Mutating a nanobody against a Clostridia nucleotidyltransferase family protein

The surface this nanobody covers combines a cluster of acidic side chains on the target's strands and an adjoining loop, a helix bearing both hydrophobic and charged residues, and a loop running into another helix. The target is a nucleotidyltransferase family protein from a Clostridia bacterium, possibly a single domain of it.

Target sequence: MQFSSSDNQKLIDIAQKHGVIKIFLFGSFARGEAHQSSDLDVLVEFETGRSLFDLVRLERQLKEELGLNVDVVTPNSLHPLIRERVMAEKVLVL

Starting nanobody: QVQLVESGGGLVQAEGSLRLSCLVSGDTQSVIMIGWYRQAPGKQREFVARIDYDGTILYADSVRGRFTISKDNSKKTLYLQMGSLQPEDTAVYYCRLRGFETYWGQGTQVTVSS

Co-folded model of the target and the binder:
């Protein structure tokens, strides 16, 4: 299952409404191994002044619009071992 | 390999309280987040609350102020303290752990009567 260019545009549009300034994919979608039940893993950076409420609402809206379970994380929230893997496989979206 | 077992569900009257537990077993290295989701009849499974690796706690808007997530690492147990319960909170509650892979528990039923 691939993440289309229209899916990328939806992700960008929704995330920017929530103050996101950088977006990467990681996990199975970044590796091209996603299937129907795969989570969409998104690494984001927010502009200054945004809160955890923005993150929760972003995840909810992405799930609604994309029809996938979405995990939104920030660089500082990652376990160091997972951070290494994420940095090696991440795919720039914004 | 991770296993998650929820407990603590049941029938409770509106405005009541329940505490759910999720016992975590197996290899829990490299955890990104652990949390609670719920699914009401005829609805999609929805996020309730989670704890990220760095200790950040997140709540869905619908439960913020009424529910409290916590964990006890020595007991390998995740908790959800649910207060001010309403009939709309009726659902099967699932424990979820996300690491390299996603693990779900089998769920525990919470029923809130009016």
């Amino acid at each position: 299952m691939q993440f289309s260019s229209s899916d990328n545009q939806k992700l960008i549009d929704i995330a920017q409404k929530h103050g996101v300034i950088k977006i990467f994919l990681f996990g199975s979608f970044a590796r091209g191994e996603a299937h129907q039940s795969s989570d969409l893993d998104v690494l984001v950076e927010f502009e200054t002044g945004r809160s955890l409420f923005d993150l929760v609402r972003l995840e909810r809206q992405l799930k609604e619009e994309l029809g996938l379970n979405v995990d939104v994380v920030t660089p500082n929230s990652l376990h160091p071992l997972i951070r290494e893997r994420v940095m090696a496989e991440k795919v720039l979206v914004l | 390999q991770v296993q998650l077992v929820e407990s603590g569900g049941g029938l409770v009257q509106a405005e009541g309280s329940l505490r759910l537990s999720c016992l975590v077993s197996g290899d829990t290295q490299s955890v990104i987040m652990i949390g609670w989701y719920r699914q009401a009849p005829g609805k999609q499974r929805e996020f309730v609350a989670r704890i990220d690796y760095d200790g950040t706690i997140l709540y869905a808007d619908s439960v913020r102020g009424r529910f409290t997530i916590s964990k006890d690492n020595s007991k390998k147990t995740l908790y959800l303290q649910m207060g001010s319960l309403q009939p709309e909170d009726t659902a099967v509650y699932y424990c979820r752990l996300r690491g390299f892979e996603t693990y779900w528990g089998q769920g525990t039923q919470v029923t809130v009567s009016s």

All structures here are predicted, and every effect on binding is a computational judgment drawn from how a model rates the interface, with nothing measured. Numbering runs sequentially along each chain and follows no antibody scheme. Mutations are always in the binder, and each candidate is built on and compared with the best design so far.

The first candidate carries R98M in CDR3, where the arginine forms salt bridges with target D39 and D41. It is inferior by the score. Methionine lies against target F26, D41 and D71, and binder I32 reaches target L78, but the salt bridges disappear, as does the hydrogen bond from binder T102 to target D39. Nonpolar contact seems a poor substitute for charge among these carboxylates.

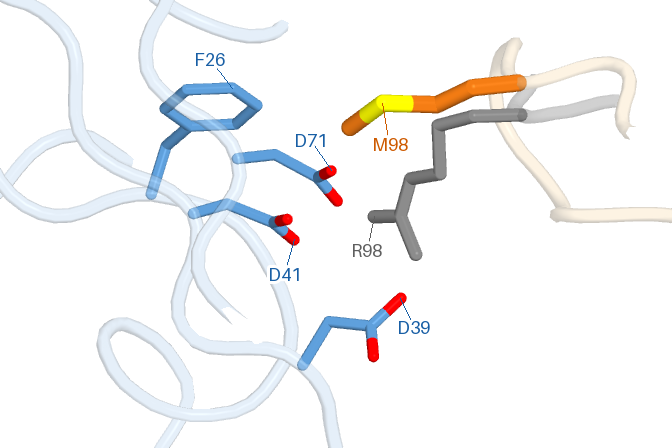
R98M near target F26, D39, D41 and D71, with the old side chain in gray, the new one in orange and target residues in blue. Dashes in these pictures mark polar contacts in a single prediction; only those that persist from model to model count as bonds in the text.

Next come S30N in CDR1 and Y53H in CDR2. The serine touches target I82, and the tyrosine spans target L78, H79 and P80. By the score, the pair is inferior. N30 still meets I82, while H53 keeps only H79. The smaller ring's reduced coverage is a plausible cause, though the two mutations are not separated.

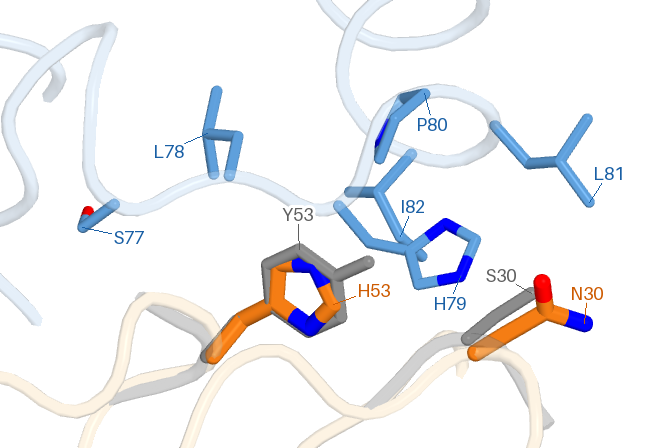
Y53H and S30N beside the target stretch from S77 to I82.

Q29I replaces a CDR1 glutamine that has no consistent contact with the target. The score is essentially unchanged, and the mutation is not kept. I29 makes a backbone hydrogen bond to target H79, and binder R98 gains a salt bridge to target D71. A backbone bond needs no particular side chain, so isoleucine itself may offer little.

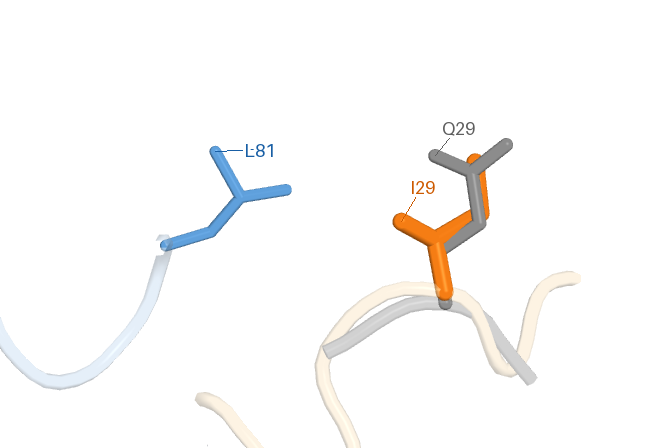
Q29I with target L81.

R50K changes a CDR2 arginine that pairs with target E59 and donates a hydrogen bond to the backbone of target V72. This candidate is far inferior by the score, and the model cannot place it reliably. Lysine keeps the charge, but probably lacks the reach and the spread of hydrogen bond donors needed to serve both partners.

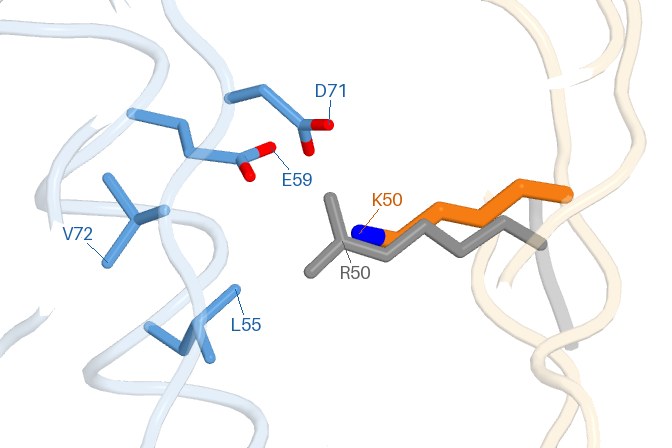
R50K with target L55, E59, D71 and V72.

In CDR2, D54Y puts a large ring in place of an aspartate resting against target S77. The score rates it inferior. Tyrosine touches target N76, S77 and L78 and hydrogen bonds to the L78 backbone. However, binder Y53 loses target L78 and P80, and binder M33 loses target D71, so the new ring appears to gain its contacts at its neighbors' expense.

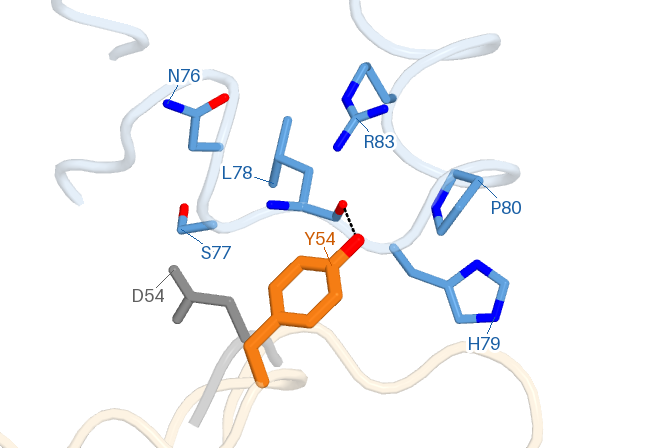
D54Y with target N76, S77, L78, H79, P80 and R83.

Y53N and T56Y arrive together in CDR2, replacing the tyrosine on target L78, H79 and P80 and a threonine on target L52. The result is far inferior by the score, with no dependable binding pose. Removing a ring at 53 could strip away packing, and adding one at 56 could crowd the target helix. Either or both may be responsible.

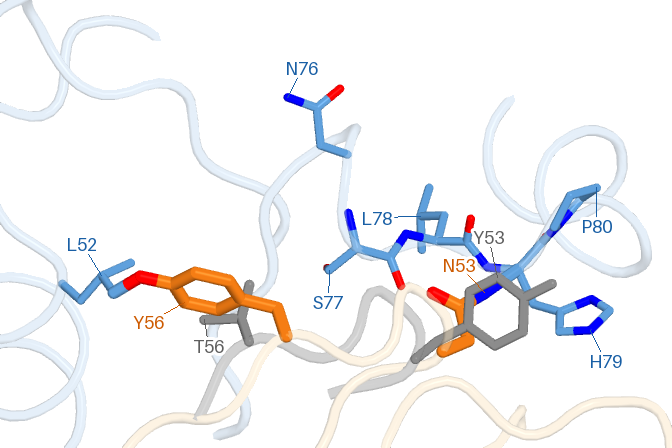
Y53N and T56Y with target L52 and the stretch from N76 to P80.

D54G removes the side chain that leans on target S77. This candidate scores as inferior. Glycine makes no lasting contact and may also loosen CDR2. Since tyrosine also fares worse here, a modest side chain may be what fits this turn.

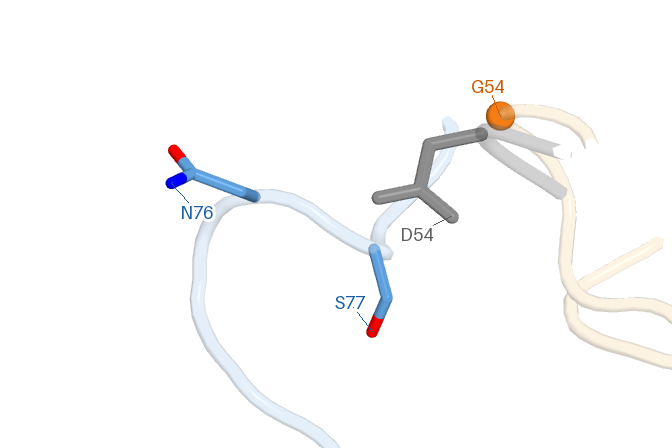
D54G with target N76 and S77.

The next candidate combines D52L and L58M in CDR2. The aspartate only grazes target S77, while the leucine sits on target L55 and V56. Together the mutations are inferior by the score. Both new residues keep those contacts, but binder R50 loses its bond to the target V72 backbone, binder M33 leaves target D71, and binder D54 leaves target S77. The loop may have shifted, though neither mutation can be singled out.

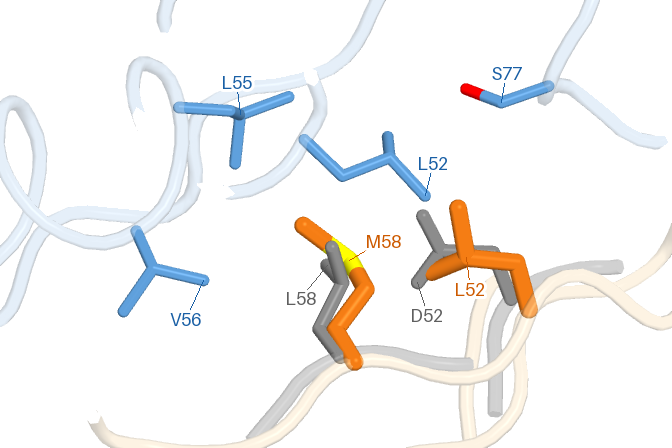
L58M and D52L with target L52, L55, V56 and S77.

G99N adds a side chain to a CDR3 glycine that just brushes target I82. The score is about level, so glycine stays. Asparagine finds no regular partner. Binder R98 again picks up target D71, and again this brings no clear benefit.

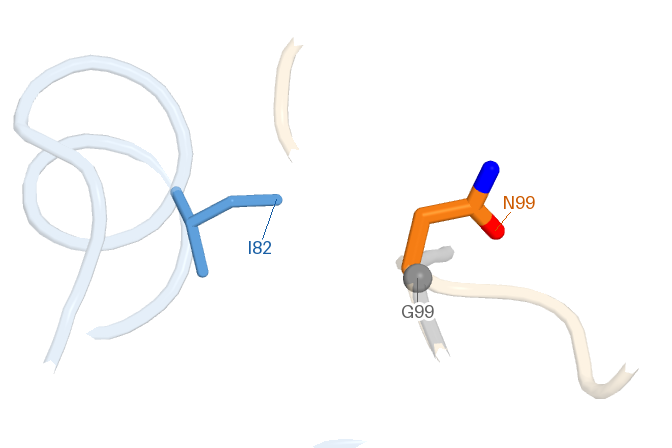
G99N with target I82.

R96A truncates the CDR3 arginine that forms salt bridges with target D39 and D71. By the score it is far inferior, and the predicted complex becomes uncertain. Alanine can neither reach these carboxylates nor balance their charge, which suggests that a cation here anchors the interface.

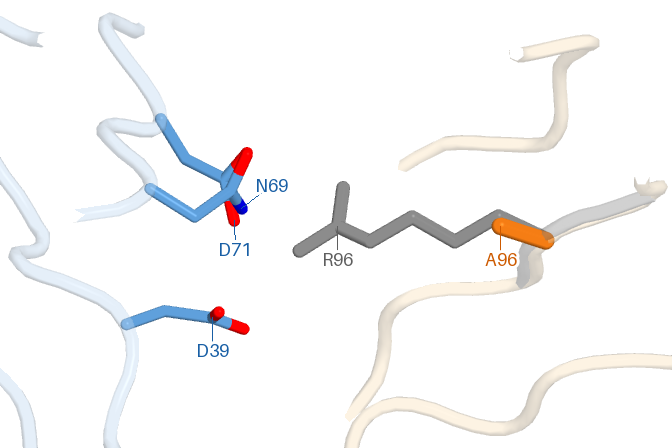
R96A laid onto the earlier design's pose, with target D39, N69 and D71.

R98K swaps one cation for another at the position paired with target D39 and D41. It is superior by the score and becomes the best design so far. Lysine keeps those salt bridges, adds one to target D71 and also lies against that residue. Arginine reaches D71 in other candidates without a gain, so the advantage may lie in how lysine's compact charged tip fits among the aspartates.

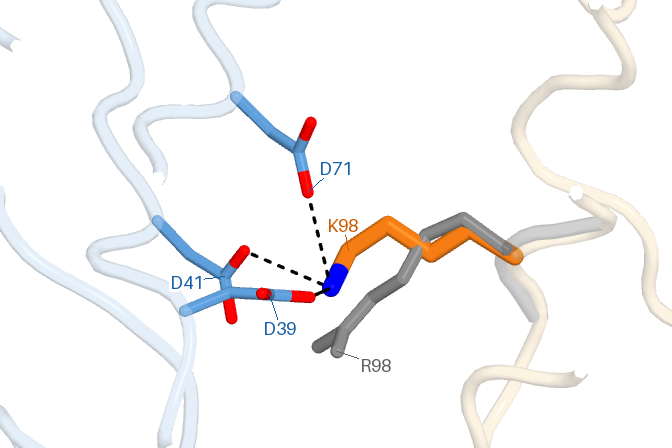
R98K with target D39, D41 and D71.

On this K98 background, M33F changes a CDR1 methionine that touches target D71. The score finds it superior, and F33 is carried forward. Phenylalanine retains D71 and extends to target V73. A flat, rigid ring probably covers this strand surface more fully than a flexible methionine does.

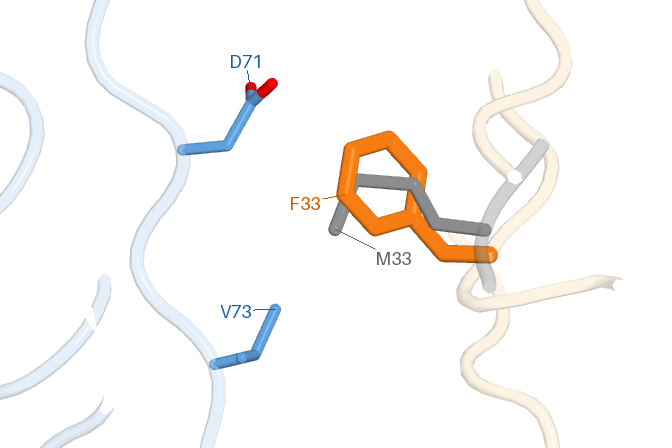
M33F with target D71 and V73.

G99T alters the CDR3 glycine, which in the current design has no persistent target contact. The score barely moves, and the mutation is left behind. Threonine finds no partner either, although binder F100 now touches target V86. As with asparagine, the side chain at 99 seems to contribute little.

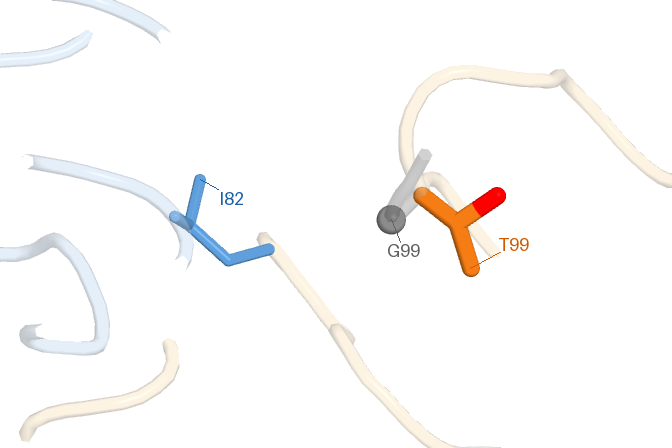
G99T with target I82.

I32Y enlarges a CDR1 isoleucine that now nestles against target F26, L78 and I82. This design is inferior by the score. Tyrosine keeps F26 and I82 but loses L78. Binder S30 also comes off target I82, and framework R45 loses its backbone hydrogen bond to target K63. The long ring may fit this hydrophobic patch poorly enough to nudge the whole nanobody.

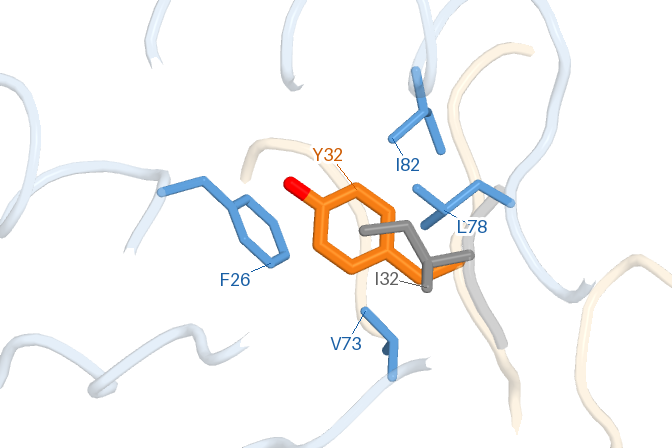
I32Y with target F26, V73, L78 and I82.

K98Q substitutes a neutral amide for the lysine engaging target D39, D41 and D71. The candidate comes out far inferior by the score, and no pose can be trusted. Both uncharged replacements at 98 thus do worse than the cation they replace, pointing to a need for positive charge. Why methionine keeps a pose while glutamine does not is uncertain, and their backgrounds differ.

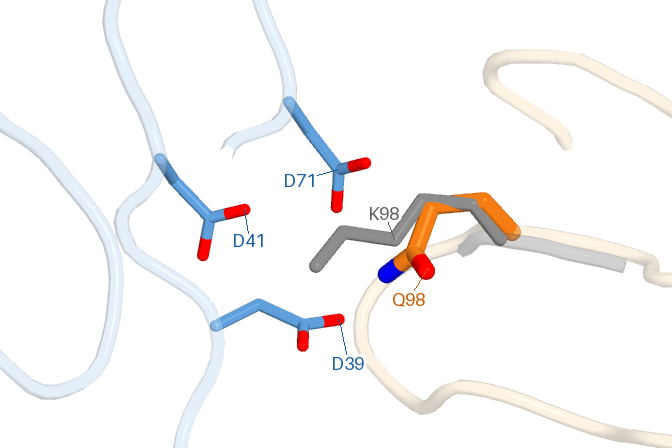
K98Q with target D39, D41 and D71.

R50W puts an indole in place of the arginine linking target E59 and the V72 backbone. The score puts it far inferior, and the model settles on no convincing arrangement. Tryptophan is bulky and cannot form the salt bridge. Taken with the lysine result, this implies that the site needs arginine's shape as well as its charge.

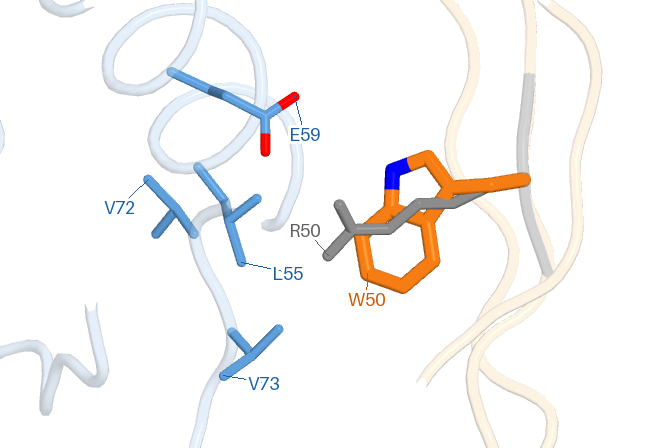
R50W laid onto the earlier design's pose, with target L55, E59, V72 and V73.

T56I in CDR2 is paired with R96K in CDR3. The threonine touches target L52, and the arginine bridges target D39 and D71. The combination is superior by the score, and both mutations join the best design so far. I56 and K96 keep the same partners. Binder I32 and Y53 gain target S77 as binder D54 loses it, and binder F100 gains target L81. Isoleucine may suit the leucine better, and lysine may sit more easily in the acidic cluster, but the credit cannot be divided.

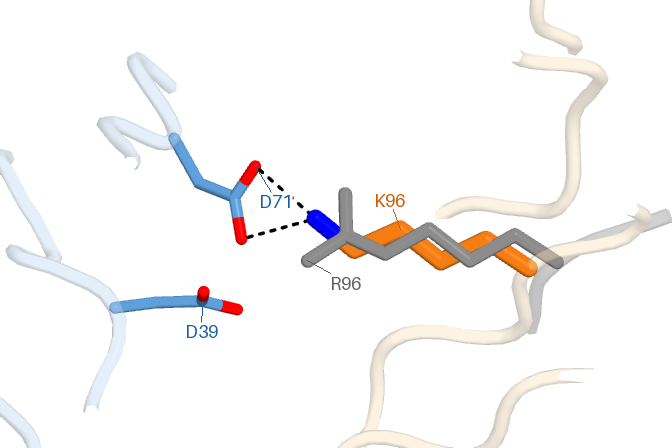
R96K with target D39 and D71.

V31I in CDR1 comes with Y53V in CDR2. The valine lightly touches target S77, H79 and I82, while the tyrosine covers target S77 through P80. This candidate is far inferior by the score. I31 only skims H79 and I82, and V53 gives up L78 and P80. Binder Q29 loses a backbone bond to target H79, binder I32 leaves target S77, and binder D54 leaves target N76. Every candidate lacking Y53 fares worse, which suggests that the ring matters, although each carries a second mutation.

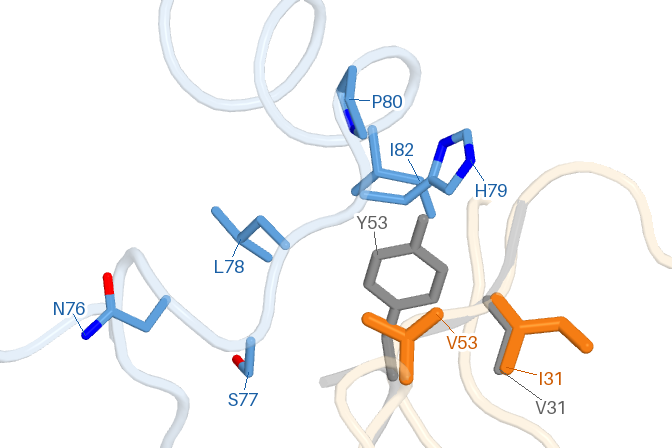
Y53V and V31I with target N76, S77, L78, H79, P80 and I82.

The best design overall carries M33F, T56I, R96K and R98K. It is far superior to the starting nanobody by the score, and its interface is predicted with confidence.

Final nanobody: QVQLVESGGGLVQAEGSLRLSCLVSGDTQSVIFIGWYRQAPGKQREFVARIDYDGIILYADSVRGRFTISKDNSKKTLYLQMGSLQPEDTAVYYCKLKGFETYWGQGTQVTVSS

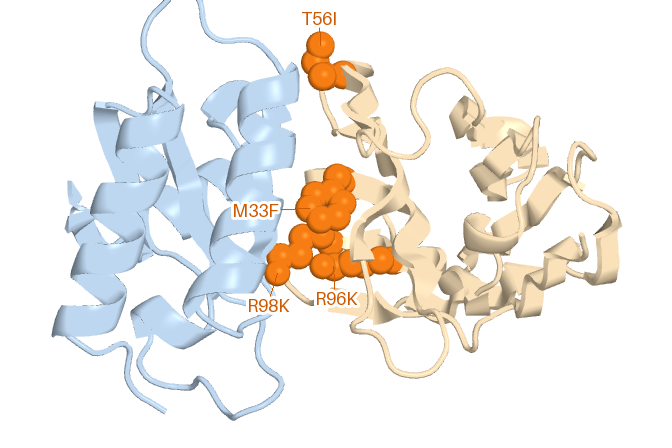
The whole final complex, with the target in pale blue, the binder in pale orange and side chains that differ from the start as orange spheres.

Against this target, the predictions favor positive charge at binder 96 and 98, facing target D39, D41 and D71. Lysine is preferred at 98 and is at least compatible at 96. At binder 50 they favor arginine specifically, joining target E59 to the V72 backbone.

Around these charges, they favor fitted packing: phenylalanine at binder 33 over target D71 and V73, isoleucine at 32 in the patch around target F26, L78 and I82, and probably tyrosine at 53 across target S77 to P80. Binder I56, L58 and F47 cover the helix surface at target L52 and V56, and binder F100 meets target L81, I82 and R85, though none of these is tested alone. Binder positions 29 and 99 appear tolerant. The predictions argue against neutralizing 96 or 98, replacing R50, removing the side chain at 54, or adding large rings at 32 or 54, where the extra bulk costs contacts elsewhere.